Q: The target is a Knr4/Smi1-like domain-containing protein from Flavobacteriales: MSFINTILSKYKCIKRTEKLDFNFKAIEDKIGFELPQDYKDYSIEYDEHEGFIGEEFIRLWSPENLIDWNTDYQIFENLPKTIAIGDNGNGEFIGIQFIENGNYEIILSTYIDLDPEFNIEIGKSFTDFIERLSQGKTWFNEK

The starting design is a 63-residue minibinder: MSRFEKRFERFKKVFKDNSDMLDEVKELYEEYKNDKRKFYRKVFQLAGKDYTPLEFFKELRKQ

A model of the two together, with the target as the first chain:
Amino acid sequence: MSFINTILSKYKCIKRTEKLDFNFKAIEDKIGFELPQDYKDYSIEYDEHEGFIGEEFIRLWSPENLIDWNTDYQIFENLPKTIAIGDNGNGEFIGIQFIENGNYEIILSTYIDLDPEFNIEIGKSFTDFIERLSQGKTWFNEK
Amino acid sequence: MSRFEKRFERFKKVFKDNSDMLDEVKELYEEYKNDKRKFYRKVFQLAGKDYTPLEFFKELRKQ
């Protein structure tokens, strides 16, 4: 956590004045798997984000909006074991995809055509995803 | 007709009453038909001239 906080501070991610008092149970009951602890820790400590981390422009959503926005974009309806947690402002969402035994990936995919065929692995954890961005990795940037 | 070709037909229907945007969608298809992710990204950017993201998504679902 402390290393990711250094990255988040460098890219001017805004800490909440107080940690968000949020119960993830409703989300986890809806999606059928537990959210990763590093993501949950991030989401209650930091405000929603809109801006660059590394070379990529991203939005990371408040957990308060996850159920409604995943429902509105029909992500829950069309993609198994998947929850969007952000987007890149360019027609793709950033999501958590559960695999098994507590393992998950951070993915990028299009919300214009909801199909696992379009999923790209962009992190083995939320922490890894942020670290890759800080290292200049670009996998959804386009000329 | 493939799934991707069906998606292209839907995009054309969304823009059917705007000949300039319809022409641009067709040009994007010819240029990016072998790169589906890039085609979708370019169509999303084009649609942003007339639609918010959620409006565009809902309009696609009507087709």
């Amino acid at each position: 956590m402390s290393f990711i906080n250094t990255i988040l501070s460098k890219y001017k991610c805004i800490k909440r004045t107080e940690k968000l008092d949020f119960n993830f149970k409703a989300i986890e009951d809806k999606i059928g798997f537990e959210l990763p602890q590093d993501y949950k820790d991030y989401s209650i400590e930091y405000d929603e984000h809109e801006g660059f981390i590394g070379e990529e422009f991203i939005r990371l959503w408040s957990p308060e909006n996850l159920i409604d926005w995943n429902t509105d974009y029909q992500i829950f309806e069309n993609l198994p074991k998947t929850i969007a947690i952000g987007d890149n402002g360019n027609g793709e969402f950033i999501g958590i995809q559960f695999i098994e035994n507590g393992n998950y990936e951070i993915i990028l995919s299009t919300y214009i055509d909801l199909d696992p065929e379009f999923n790209i692995e962009i992190g083995k954890s939320f922490t890894d995803f942020i670290e890759r961005l800080s290292q200049g990795k670009t996998w959804f940037n386009e000329k | 007709m493939s799934r991707f070709e069906k998606r292209f037909e839907r995009f054309k229907k969304v823009f059917k009453d705007n000949s300039d945007m319809l022409d641009e969608v067709k040009e994007l298809y010819e240029e990016y038909k072998n790169d589906k992710r890039k085609f979708y990204r370019k169509v999303f950017q084009l649609a942003g001239k007339d639609y918010t993201p959620l409006e565009f998504f809902k309009e696609l679902r009507k087709q």

Where do they meet?

A: The target offers nonpolar surface at Y73, I112, F118 and F140, with acidic E92, D113, D115 and E117 nearby. The binder faces it with helix 1 (positions 3, 7 and 11), helix 3 (including 36 to 45) and helix 4 (including 54 to 61). All structures and binding outcomes here are computed rather than measured.

Q: What do the binder swaps L54H and R61S do?

A: Predicted binding is about unchanged. H54 only grazes target Y73, where leucine packed, and S61 drops the hydrogen bond to target Q74. Both contacts seem dispensable here. Only designs that rank higher are carried forward, so the start remains the best design so far.

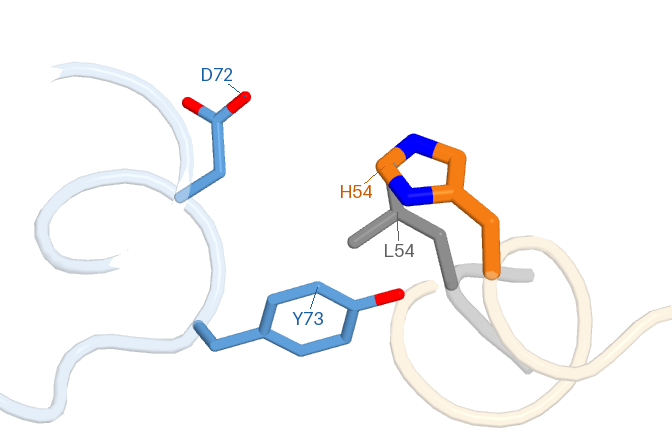
L54H is shown near target D72 and Y73, with the old side chain gray, the new one orange and target residues blue. Dashes in these pictures mark polar contacts in a single prediction; some don't hold up in repeat predictions, and the text doesn't count them.

Q: What about R3M, F44Y and L54I?

A: This design ranks lower. M3 loses arginine's salt bridges to target D113 and D115. Y44 keeps most of phenylalanine's loop contacts but loses target Y111, while I54 still meets Y73. The lost charge is a plausible cause, though no swap is isolated.

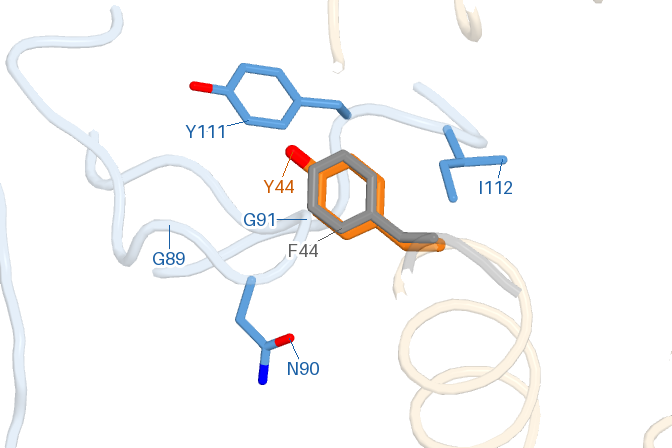
F44Y is shown with target N90, G91, Y111 and I112.

Q: And K36Y with K42R?

A: The ranking hardly moves. Y36 still rests against target F118 but gives up the salt bridge to E117, and position 42 contributes little contact either way. Binder R37 gains a salt bridge to target E92, which may compensate.

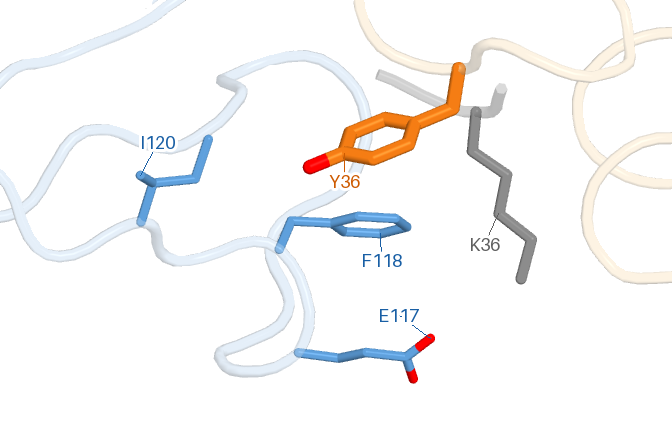
K36Y is shown with target E117, F118 and I120.

Q: How do R7K, R41K and R61G fare?

A: They are predicted to destabilize the complex. K7 preserves the salt bridge to target D113, but the shorter K41 keeps only N90, losing E92, F140 and E142. G61 loses the bond to target Q74. That loss was tolerated earlier, so suspicion falls on R41K.

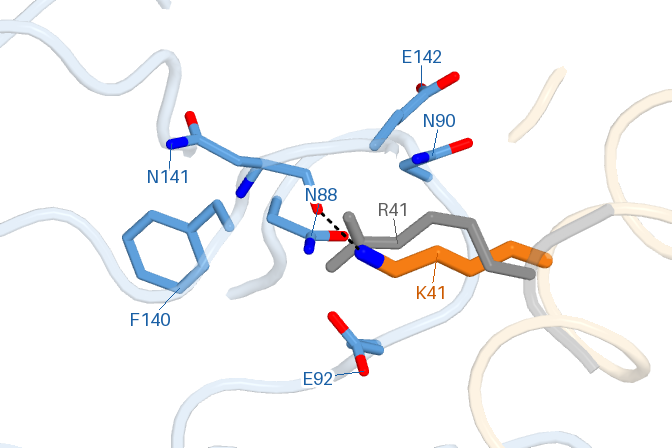
R41K is shown with target N90, E92, F140 and E142.

Q: What happens with R37Y and L54W?

A: The calculation disfavors them. Both rings find extra packing, Y37 against target E92 and F140, and W54 against D72. Arginine's hydrogen bonds to the target backbone at E117 and F118 disappear, however. More contact need not mean a better fit.

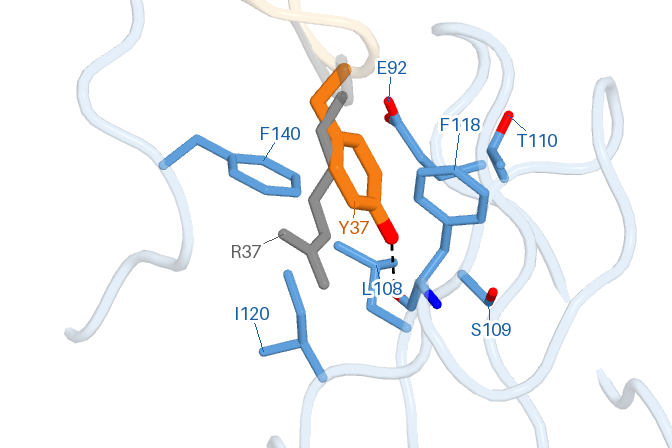
R37Y is shown with target E92, F118, I120 and F140.

Q: What about R3K and R7K?

A: The design ranks about level. K3 keeps the salt bridge to target D115 but not D113, which K7 still pairs with. Lysine's positive charge appears adequate for this acidic loop.

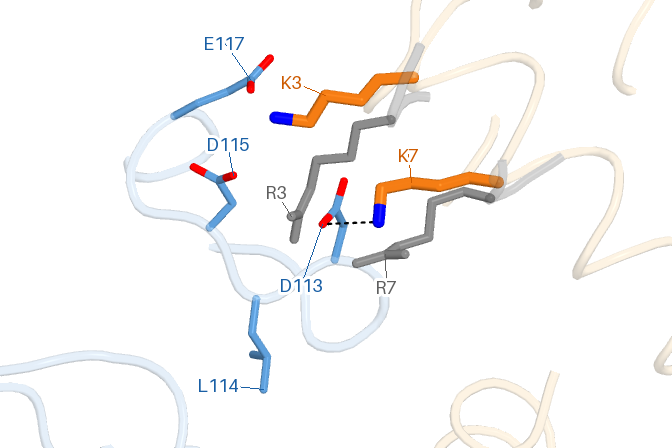
R3K and R7K are shown with target D113 and D115.

Q: And F11Y, K38H and F57W?

A: Predicted binding is greatly reduced. Previously, F11 lay against target I112, K38 paired with E142 and F57 met Y73. The variant has no reliable modeled placement, so contacts cannot identify the cause.

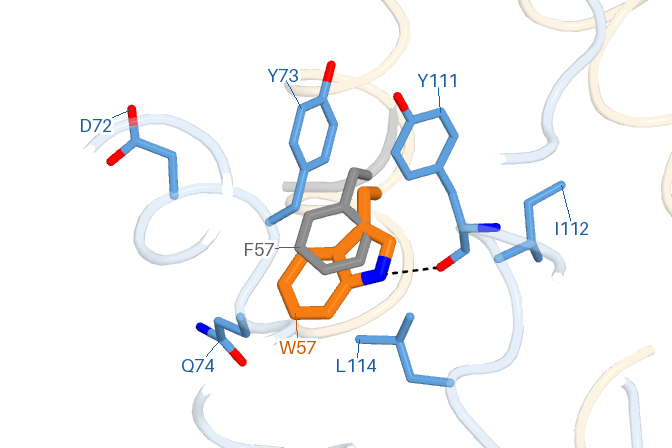
F57W is shown with target Y73, Y111 and I112.

Q: What comes of R37M and F57M?

A: They are neither favored nor disfavored. M37 loses the backbone hydrogen bonds but lies against target T110 and F118, while M57 reaches beyond Y73 to Y111 and I112. A loss and a gain may cancel.

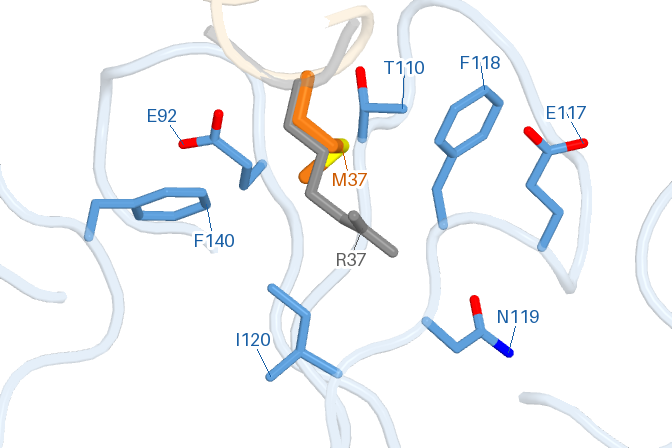
R37M is shown with target T110, E117 and F118.

Q: How about R3V and L54M?

A: This pair ranks lower. Valine cannot make arginine's salt bridges to target D113 and D115, but the modeled arrangement is too uncertain to confirm that cause or show whether M54 still meets Y73.

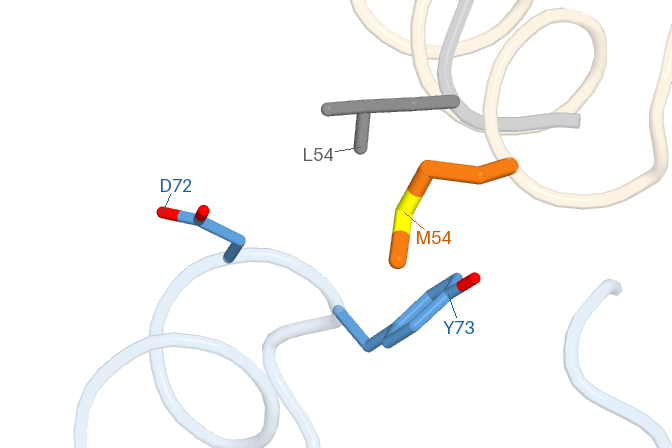
L54M is shown with target D72 and Y73.

Q: And R37F with R41H?

A: The calculation strongly disfavors them. No dependable complex emerges. Rings replace the arginines that bonded to the target backbone and E92, and losing both may be costly.

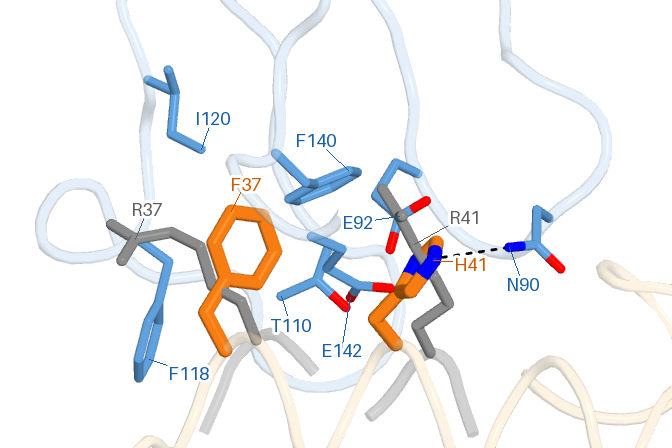
R37F and R41H are shown with target E92, F118 and F140.

Q: What do R7K and F57I do?

A: They are predicted to stabilize the complex, making this the best design so far. I57 keeps target Y73 and adds Y111 and I112, suggesting that a branched aliphatic chain suits this hydrophobic patch. K7 trades the salt bridge with target D113 for a hydrogen bond to the I112 backbone. Either swap could contribute, and both carry forward.

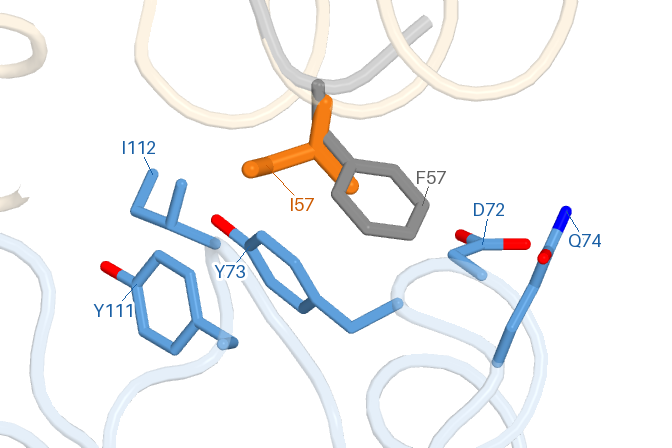
F57I is shown with target Y73, Y111 and I112.

Q: From there, what about R37V and L54K?

A: Predicted binding is reduced. The short V37 still touches target F118 and F140 but loses I120 and the backbone bonds. Position 54 shifts from target D72 toward W69, keeping Y73. Lost reach at 37 may be responsible.

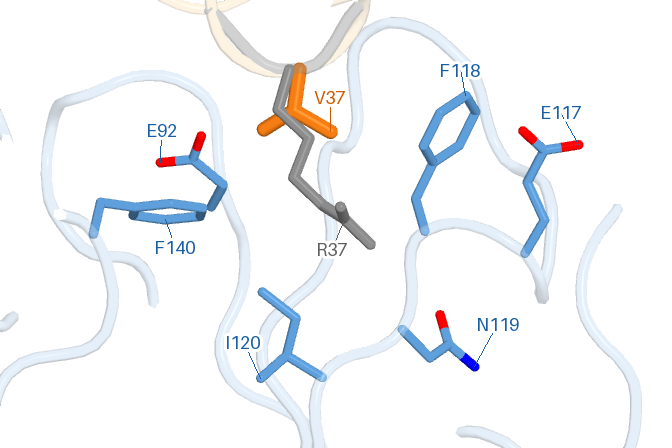
R37V is shown with target F118, I120 and F140.

Q: And R37E with L54V?

A: That design ranks far lower. E37 retains only target F140, whereas V54 keeps leucine's contacts with D72 and Y73. Binder F56 also leaves target I112. A negative charge at 37 is probably repelled by target E92 and E117.

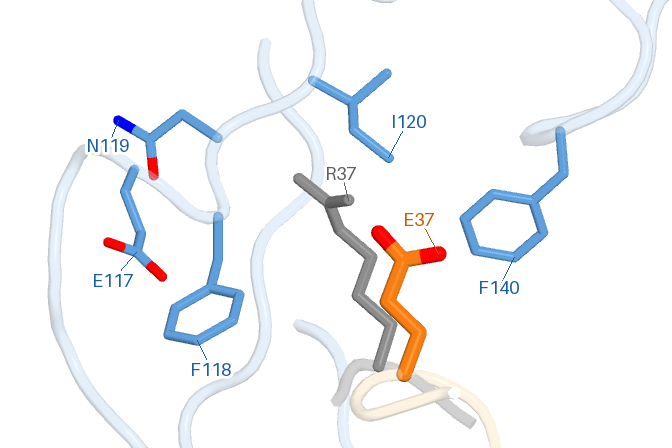
R37E is shown with target E117, F118 and F140.

Q: How do R3K and R41Y fare?

A: They are disfavored. K3 holds target D115 but loses D113 and the L114 backbone. Y41 still lies against target N90 and F140, without the salt bridges to E92 and E142, and binder R37 shifts toward E92. Either swap could account for the drop.

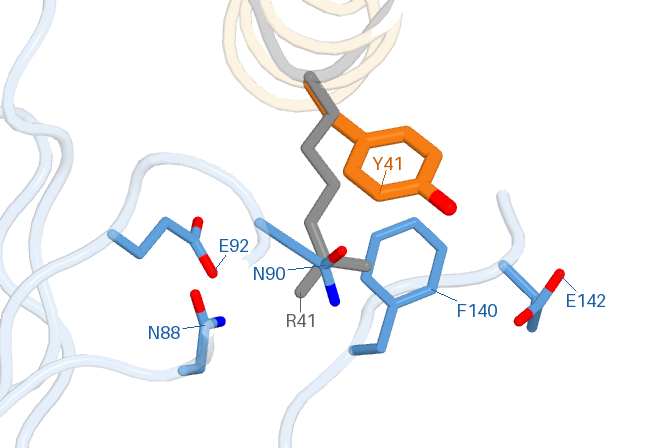
R41Y is shown with target N90, E92 and F140.

Q: What about R41V and L60V?

A: Predicted binding is improved, and both swaps join the best design so far. V41 touches target N90 and E92 without salt bridges, and V60 loses leucine's faint contact with I112. Binder R37 takes over the pairing with target E92 and bonds to the W139 backbone. That shift also accompanied R41Y, so the contacts do not explain the gain.

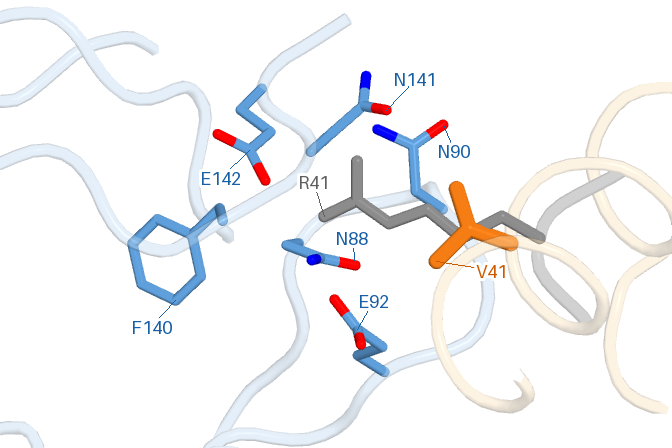
R41V is shown with target N90, E92 and F140.

Q: And K7M, K38L and V41R?

A: This design ranks higher and becomes the best design so far. M7 replaces a backbone hydrogen bond with packing against target I112 and still touches D113. L38 makes no lasting contact, where lysine only brushed the target's end. R41 regains target E92 and F140, and binder R37 returns to the E117 and F118 backbone. The credit cannot be divided among the swaps.

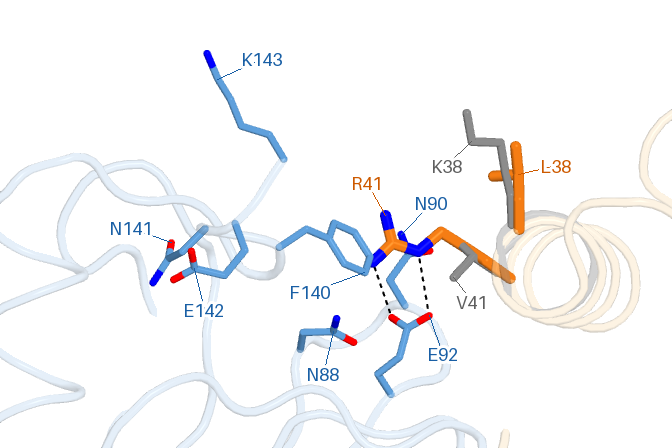
V41R and K38L are shown with target E92, F140, E142 and K143.

Q: What happens with R41A, F44D and R61K?

A: They are predicted to destabilize the complex severely. The binder cannot be placed with confidence, so any cause is an inference. Aspartate puts a charge where F44 covered target G89 to G91, Y111 and I112. Alanine removes the salt bridge to target E92, and lysine may not reproduce R61's bonds to Q74 and Y111.

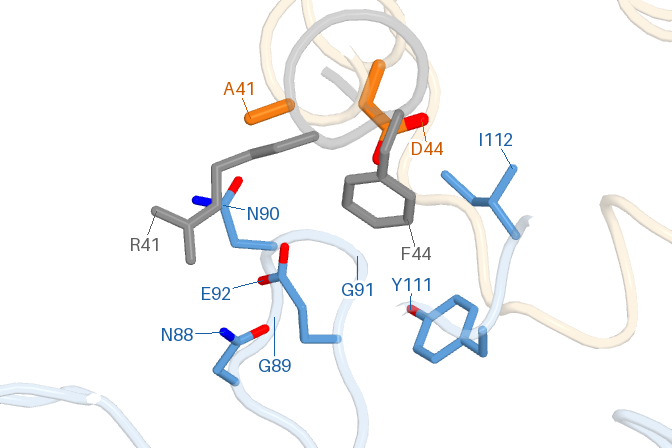
F44D and R41A are laid onto the earlier design's pose, near target N90, E92, Y111 and I112.

Q: Which design is best overall?

A: The one carrying R7M, K38L, F57I and L60V relative to the start. It ranks far higher than the start, with a confidently predicted interface: MSRFEKMFERFKKVFKDNSDMLDEVKELYEEYKNDKRLFYRKVFQLAGKDYTPLEFIKEVRKQ

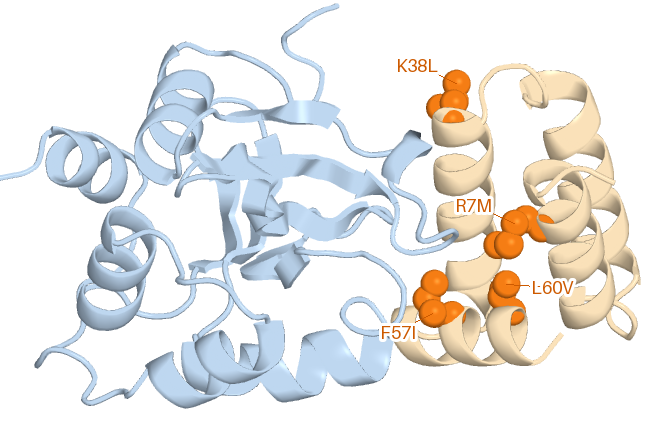
The whole final complex shows the target in pale blue, the binder in pale orange and side chains that differ from the start as orange spheres.

Q: What does this target want from a binder?

A: The predictions favor nonpolar packing around target I112, bordered by positive charges. Binder F11, Y40 and F44 supply aromatic surface, joined by methionine at 7 and isoleucine at 57, while L54 covers target Y73. Position 3 appears to need a positive side chain for target D113 and D115. Position 37 suits a long, flexible one, with arginine reaching the target backbone. Arginine at 41 pairs with target E92 in the best design, although valine also appears in a favored one.

The calculation disfavors designs with an uncharged residue at 3; an aromatic, short or acidic one at 37; lysine, alanine or a ring at 41; tyrosine or aspartate at 44; or tryptophan at 57. These swaps all come with others, so each preference is an inference.